The target is nitronate monooxygenase from Parabacteroides goldsteinii. Its site combines a strand open to backbone pairing, a largely nonpolar helical surface and a polar loop.

Target sequence: MAHVVSSSLFARKCEEAGVDVVVAEGFEAGGHNGREETTTFCLIPQVREAISIPLVAAGGVSSRASYNAAFALGAEGVQIGTRFALCLESSSHPAFTDYCCNLSECATKLLLRKLSPTRMAVNPFCEAVTEAENRGASAEELKELLGRSRSKRGIFEGDLQEGELEIGQIASMVRKPETAAQIIEDLVG

Starting minibinder, 67 residues: MKLRVVLEGNDKYIYIDDDHVIEIASGSTKKDFLKIAEELAKFYRLPLKKVEVDEDGNIEIIFEESN

In silico complex, binder last:
Amino acid sequence: MAHVVSSSLFARKCEEAGVDVVVAEGFEAGGHNGREETTTFCLIPQVREAISIPLVAAGGVSSRASYNAAFALGAEGVQIGTRFALCLESSSHPAFTDYCCNLSECATKLLLRKLSPTRMAVNPFCEAVTEAENRGASAEELKELLGRSRSKRGIFEGDLQEGELEIGQIASMVRKPETAAQIIEDLVG
Amino acid sequence: MKLRVVLEGNDKYIYIDDDHVIEIASGSTKKDFLKIAEELAKFYRLPLKKVEVDEDGNIEIIFEESN
């Protein structure tokens, strides 16, 4: 059983508890993030030093260069979310995929820190959350704004206006939908 | 070439030549994962060698070139 962590402290606790594999996820990752805001580049060596059990790097891994870098930092495998979420075999709605394949480098934000930090692509919903947080919205006000099924609406139903478009910072490197085989060839071929 | 596909609960691993380990994040569905595995096997022209389901319901599929 694998367990996702965002700090070396929790990685050590996972090892002590008998977890089989640690996935250390840097905050470049799309979707829910740890509060520590540690980059993959820093987190992987920190966790490698702290534990002996197998280590998988997550967050920002998309190209052969970043794949190889993860191993150089001490990982024994990679977890890839963003690139596979945008692949041709994915159940993601084509509108979501096309939107994400056209994102610029600075087109995600880490928001909802009062609830659970979440990285999403900039869109009207993202801007509404940003404005609410700038006004000092409470956790309760943010829950109300978030409502239900925001990520499903965005990712799987293609609502680019009101949906929560969870995607990682590396999305700017994904220029078009690809087959899973193309992704694997790029990473290890 | 050998493609080993492992599904343990929601953990989705692809091993290439028992060397490269890639986990597809939990946001992808199990159906998406298995479709990806099928398409990889097709692309690399790898015949199915083994399907194993253990007592906990975990799945291992091996696609490998024939000698």
């Amino acid at each position: 059983m694998a367990h996702v962590v965002s700090s070396s402290l929790f990685a050590r606790k996972c090892e002590e508890a008998g977890v089989d594999v640690v996935v250390a996820e840097g905050f470049e990752a799309g979707g829910h993030n740890g509060r520590e805001e540690t980059t993959t580049f820093c987190l992987i060596p920190q966790v490698r030093e702290a534990i002996s059990i197998p280590l998988v790097a997550a967050g920002g891994v998309s190209s052969r260069a970043s794949y190889n870098a993860a191993f150089a930092l001490g990982a024994e495998g990679v977890q890839i979310g963003t690139r596979f979420a945008l692949c041709l075999e994915s159940s993601s709605h084509p509108a979501f995929t096309d939107y994400c394949c056209n994102l610029s480098e600075c087109a995600t934000k880490l928001l909802l820190r009062k609830l659970s930090p979440t990285r999403m692509a900039v869109n009207p919903f993202c801007e509404a959350v940003t404005e609410a947080e700038n006004r000092g919205a409470s956790a309760e006000e943010l829950k109300e704004l978030l409502g239900r099924s925001r990520s499903k609406r965005g990712i799987f139903e293609g609502d680019l206006q009101e949906g929560e478009l969870e995607i990682g910072q590396i999305a700017s490197m994904v220029r078009k939908p690809e087959t899973a085989a193309q992704i694997i060839e790029d990473l290890v071929g | 070439m050998k493609l080993r596909v492992v599904l343990e609960g929601n953990d989705k691993y692809i091993y290439i030549d028992d060397d490269h380990v890639i986990e597809i994040a939990s946001g992808s569905t199990k159906k998406d994962f298995l479709k990806i595995a099928e398409e990889l096997a097709k692309f690399y022209r790898l015949p199915l060698k083994k399907v194993e389901v253990d007592e906990d319901g975990n799945i291992e599929i091996i696609f490998e070139e024939s000698n």

All structures and binding outcomes here come from computation, with none measured. At the start, the binder's third strand pairs with target V78 and I80, while its helix lies across target E89 to S91 and A180 to E185. Mutations always refer to the binder, and the starting design is the first running best.

## Design 1

Engineered into the running best, D32H and Y44K loosen predicted binding. Binder D32 hydrogen-bonds to target S91, whereas histidine turns to the backbone of E89. Lysine replaces the tyrosine's hydrogen bond and packing against target E185 with a salt bridge, and reaches the G189 backbone. The new polar contacts apparently fail to repay those lost.

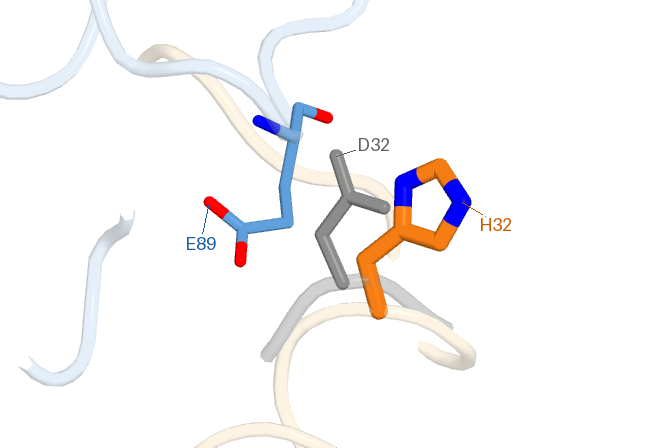
D32H near target E89, with the old side chain gray, the new one orange and target residues blue. Here and below, any dashes link polar atoms that lie close in one sampled model; the text goes by what most predictions agree on, which may be fewer bonds.

## Design 2

What D32L and I36Y produce is much weaker predicted binding, with no dependable placement on the target. Leucine cannot make the aspartate's side-chain hydrogen bonds to target S91, and tyrosine may be too large for the isoleucine's place against target E89 and A180.

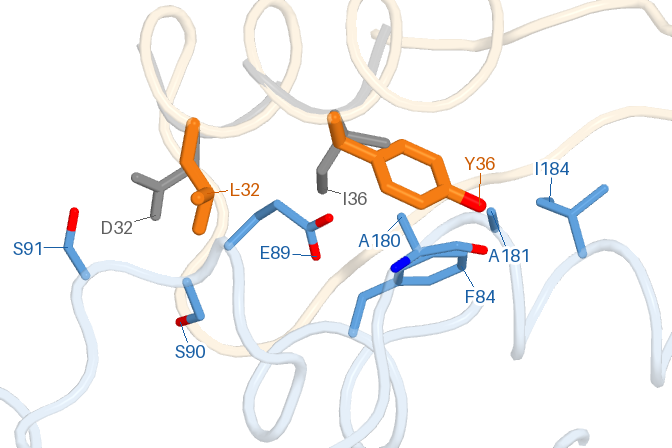
D32L and I36Y overlaid on the earlier pose, near target E89, S91 and A180.

## Design 3

The short version for I16L and Y44A: likely far worse binding. The model cannot settle on an arrangement. Binder I16 only grazes target I184 and V188, so losing the tyrosine's hold on target E185 is the more obvious suspect, though neither mutation is tested alone.

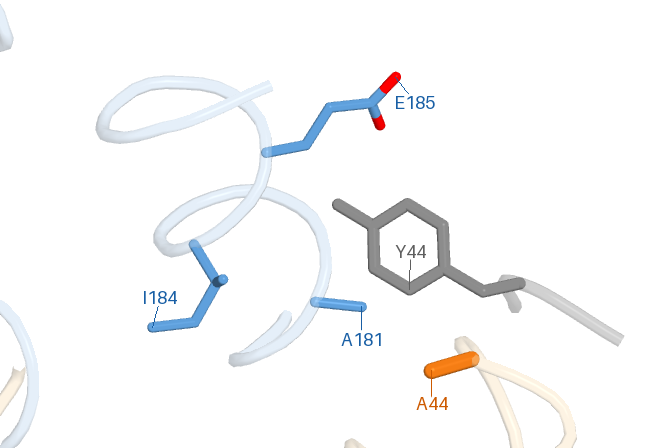
Y44A beside target A181, I184 and E185.

## Design 4

Computed for E8D, E23I and I36V: weaker binding. Isoleucine 23 keeps the strand pairing and touches target V56, but gives up the hydrogen bond to Q79. Valine 36 retains its neighbors, and position 8 stays peripheral. Binder F43 and Y44 also lose packing against target E185, so the cost could arise in several places.

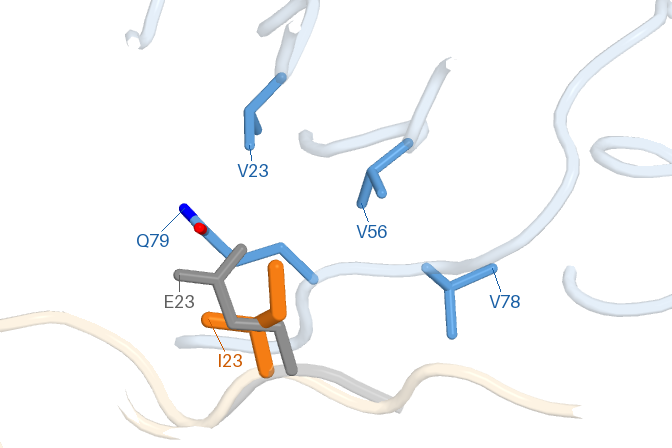
E23I among target V23, V56, V78 and Q79.

## Design 5

For K30E, the prediction is weakened binding relative to the running best. Neither residue at this helix position makes steady contact with the target, so the contacts do not explain the result.

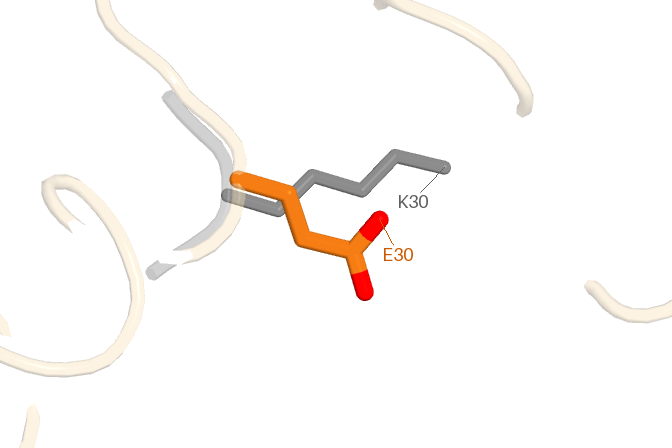
K30E, with no target residue near enough to draw.

## Design 6

Predicted affinity after V21E, E23D and E39R stands far below that of the running best, and the complex is left uncertain. Arginine could relieve the repulsion between binder E39 and target E89. However, the other mutations sit in the pairing strand, where aspartate is a poor strand former and may fall short of target Q79.

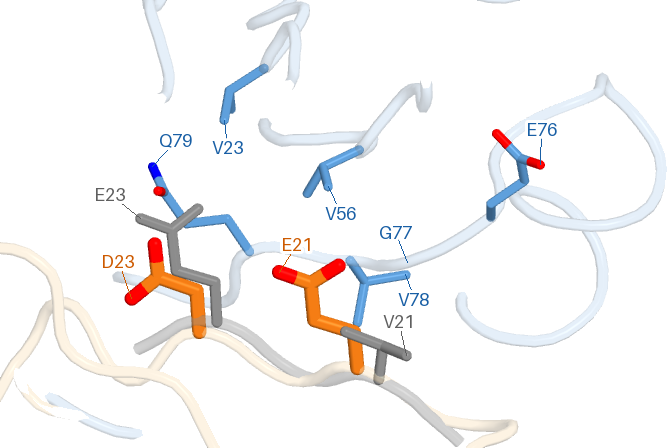
V21E and E23D facing target V56, E76, V78 and Q79.

## Design 7

Introducing V21Y, A25L and Y44R sharply loosens modelled binding, and no reliable pose emerges. Binder V21 and A25 pair with target V78 and I80 through their backbones, which larger side chains might push out of alignment. Arginine also removes the aromatic ring that rests on target E185.

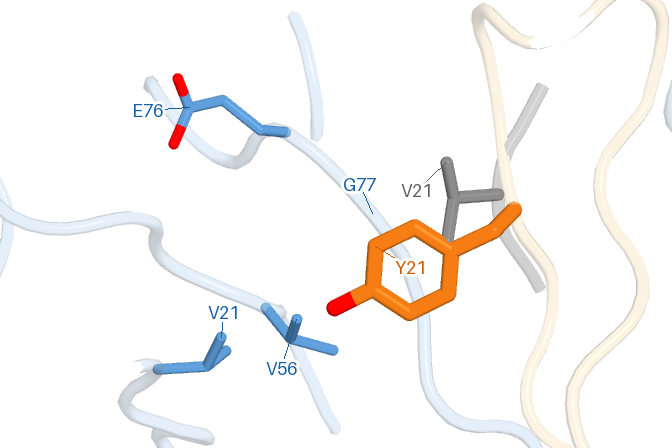
V21Y near target V21, V56, E76 and G77.

## Design 8

V21W, A25D and Y44K produce much weaker computed binding, again without a trustworthy complex. Tryptophan adds bulk to the pairing strand, aspartate puts a charge where alanine meets target Q79, and lysine displaces the tyrosine at target E185. Their effects cannot be separated.

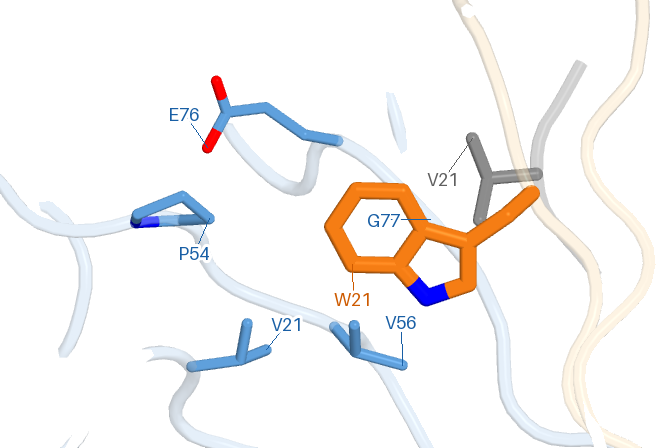
V21W near target P54, V56, E76 and G77.

## Design 9

The short version for D11N and D32N: likely worse binding. Position 11 only brushes the start of the target chain. Asparagine 32 still sits against target S90 and S91 but loses the hydrogen bonds, suggesting that this pose favors a carboxylate over a similarly shaped amide.

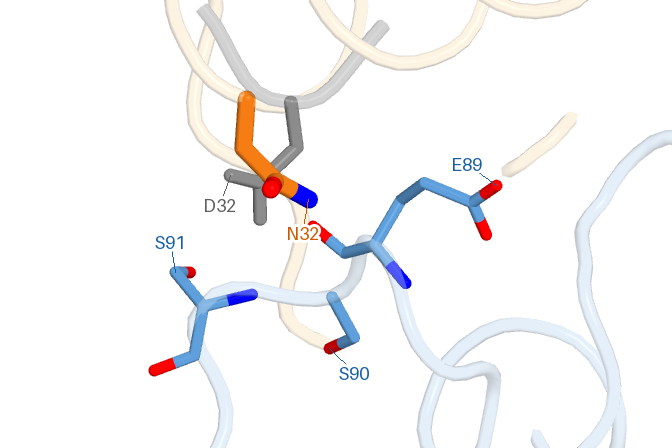
D32N beside target E89, S90 and S91.

## Design 10

Computed for D11E, E23D and Y44G: far weaker binding, with the binder's position unresolved. Position 11 is marginal to the interface, but aspartate shortens the side chain that reaches target Q79. Glycine removes the side chain at target E185 and may also destabilize the binder's helix.

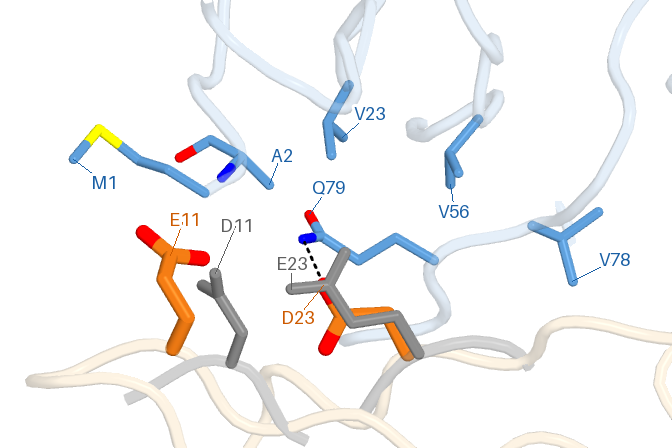
D11E and E23D with target M1, A2, V56, V78 and Q79.

## Design 11

With I24Q and D32H, the binding prediction is greatly weakened and no credible pose remains. Design 1 holds a pose despite D32H, which casts suspicion on the glutamine: it puts a polar group where binder I24 meets the ring of target F84. The accompanying mutations differ, so this remains an inference.

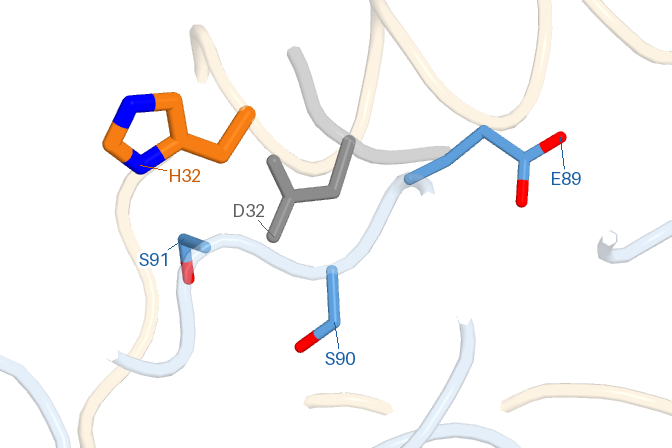
D32H near target E89, S90 and S91.

## Design 12

Modelled affinity after L40I and F43V stands well below that of the running best, with no convincing docking. Binder L40 and F43 cover target A180, A181, I184 and E185. Both replacements branch close to the backbone, which suits helices poorly, and valine covers much less surface than phenylalanine.

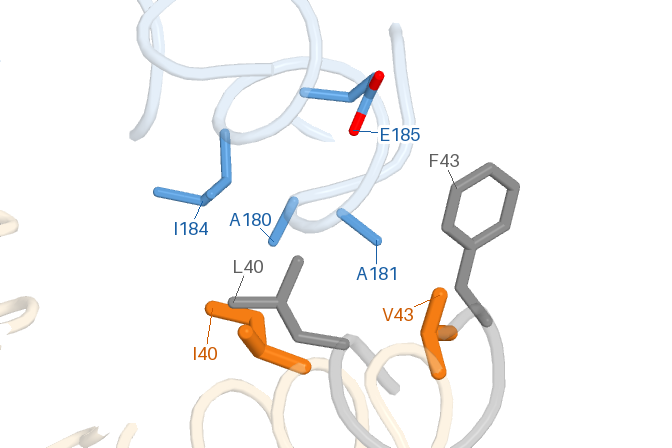
L40I and F43V opposite target A180, A181, I184 and E185.

## Design 13

Built into the running best, V21S and I24V greatly loosen predicted binding and leave the placement in doubt. Serine favors strands less than valine does, which may weaken pairing with target V78. At position 24, the shorter side chain may fail to reach target F84.

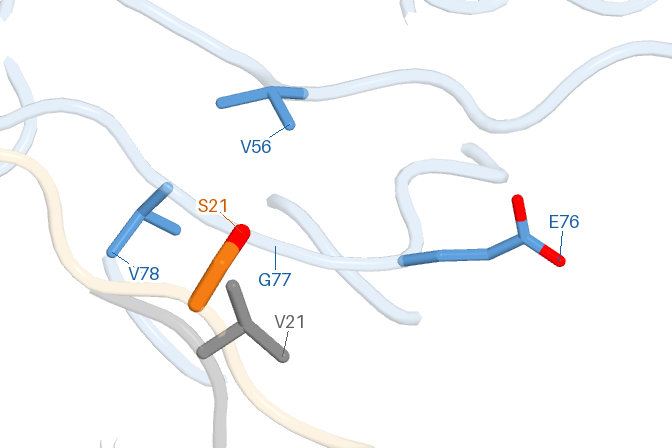
V21S near target V56, E76, G77 and V78.

## Design 14

What E23I and S28M produce is much tighter predicted binding. Methionine lies against target E89, where serine has no steady contact, and isoleucine again trades the Q79 hydrogen bond for contact with target V56. The pose shifts: binder I14 and I16 settle onto target I184 and V188, and binder H20 leaves Y67 and V188 for F71.

Since E23I also appears in the less favorable design 4, methionine is the likelier contributor, but it is not isolated. Both mutations carry forward into the new running best.

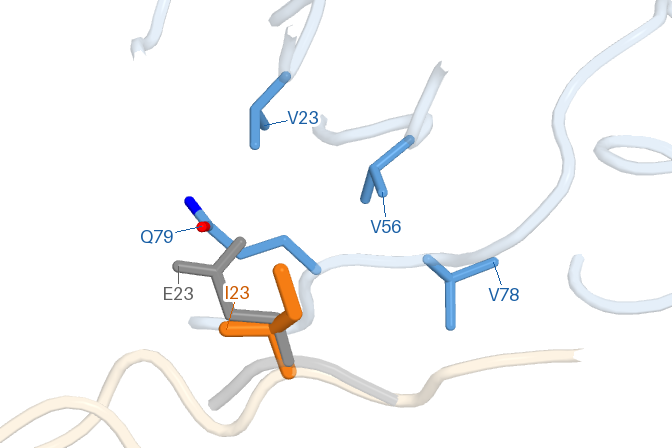
E23I beside target V23, V56, V78 and Q79.

## Design 15

The short version for H20R: likely better binding. Histidine already touches target F71, and arginine keeps that contact while adding a hydrogen bond to N68. Its length and polar tip plausibly let it serve an aromatic and a polar neighbor together. This single mutation joins the running best.

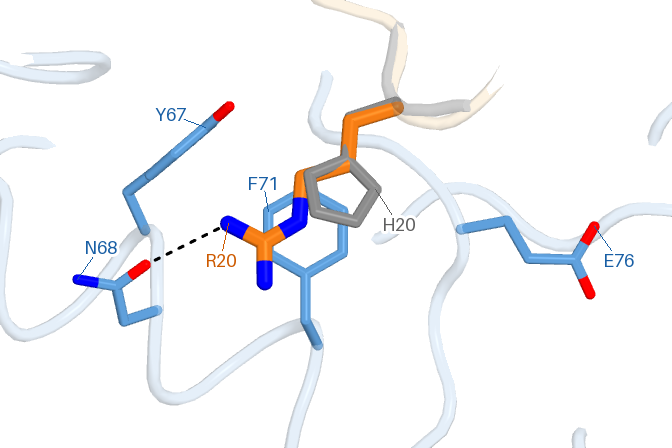
H20R with target Y67, N68, F71 and E76.

## Design 16

Computed for V5F, I23E and F43H: tighter binding. Restoring glutamate recovers the hydrogen bond to target Q79, histidine keeps a ring against E185, and position 5 remains off the interface. Binder I22 gains contact with target I184 and L187, and binder L40 with E185, while binder S26 loses a hydrogen bond to the F84 backbone. The credit cannot be divided, and all three mutations carry forward.

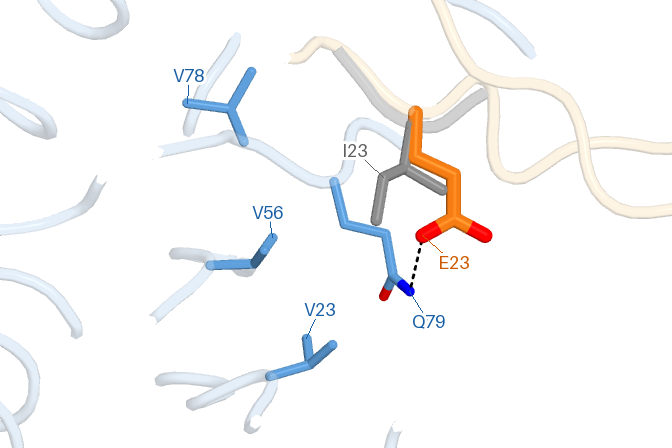
I23E among target V23, V56, V78 and Q79.

## Design 17

For V21I, the binding prediction is essentially unchanged. Both branched residues pair with target E76 and V78 through the backbone, so the added carbon seems to matter little. Binder S26 regains its bond to target F84, but the running best stays as it is.

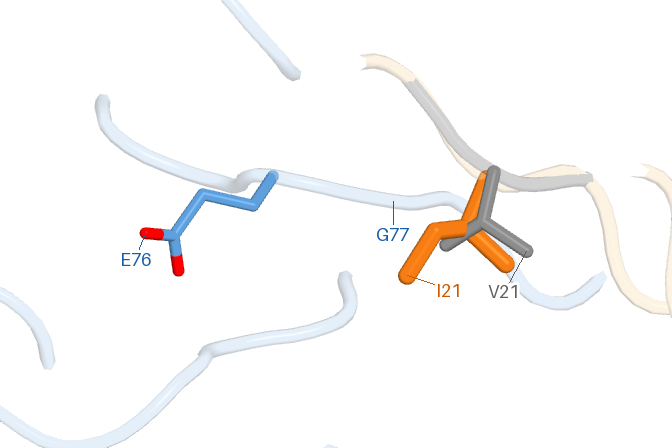
V21I next to target E76 and G77.

## Design 18

Predicted affinity after D19E stands about level with that of the running best. Either acid only skims target E76, consistent with the extra length making little difference. The mutation is not kept.

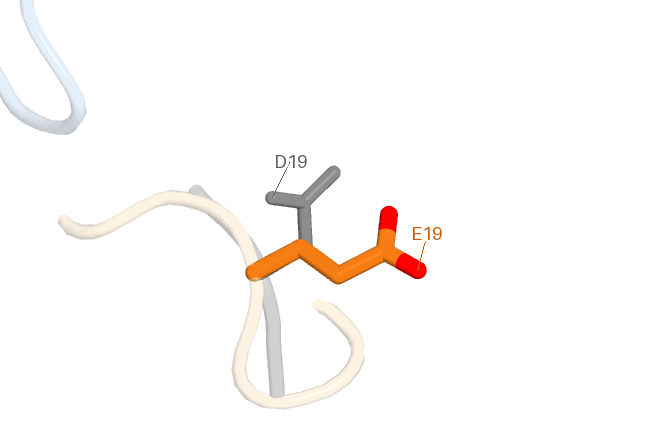
D19E, with no target residue within drawing distance.

## What the target wants

The best design overall is design 16, which differs from the start by V5F, H20R, S28M and F43H. It has a confidently modelled interface and far better predicted binding.

Final sequence: MKLRFVLEGNDKYIYIDDDRVIEIASGMTKKDFLKIAEELAKHYRLPLKKVEVDEDGNIEIIFEESN

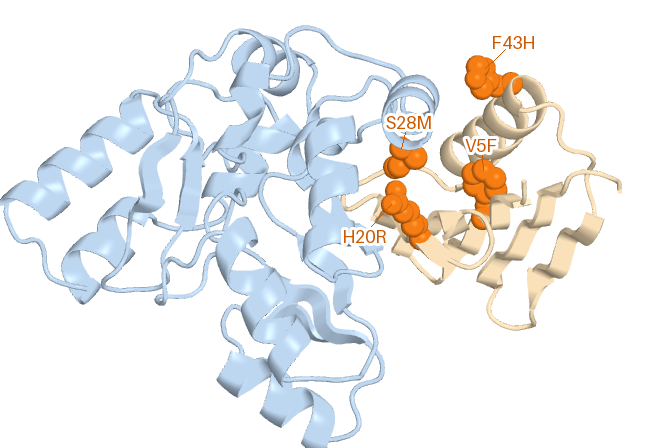
The final complex, with the target pale blue, the binder pale orange and side chains changed from the start as orange spheres.

The predictions favor a binder strand paired with target E76, V78 and I80, with valine or isoleucine at position 21, glutamate at 23 to reach Q79 and a small residue at 25. Nonpolar binder residues I14, I16, I22, I24, I36 and L40 cover the surface formed by target F84, A180, A181, I184, L187 and V188.

Around that core, they favor arginine at binder position 20 for target N68 and F71, and designs with methionine at 28 against E89. Binder S26 and G27 hydrogen-bond to target S90 and S91. Aspartate stays at 32, although it now rests against E89, as does a ring at 43 against E185, with tyrosine at 44 bonding to the G189 backbone.

The predictions discourage K30E and, through combined mutations only, bulky or polar residues at 21, aspartate at 23, shorter or polar residues at 24, a smaller side chain at 43, and replacing D32 or Y44.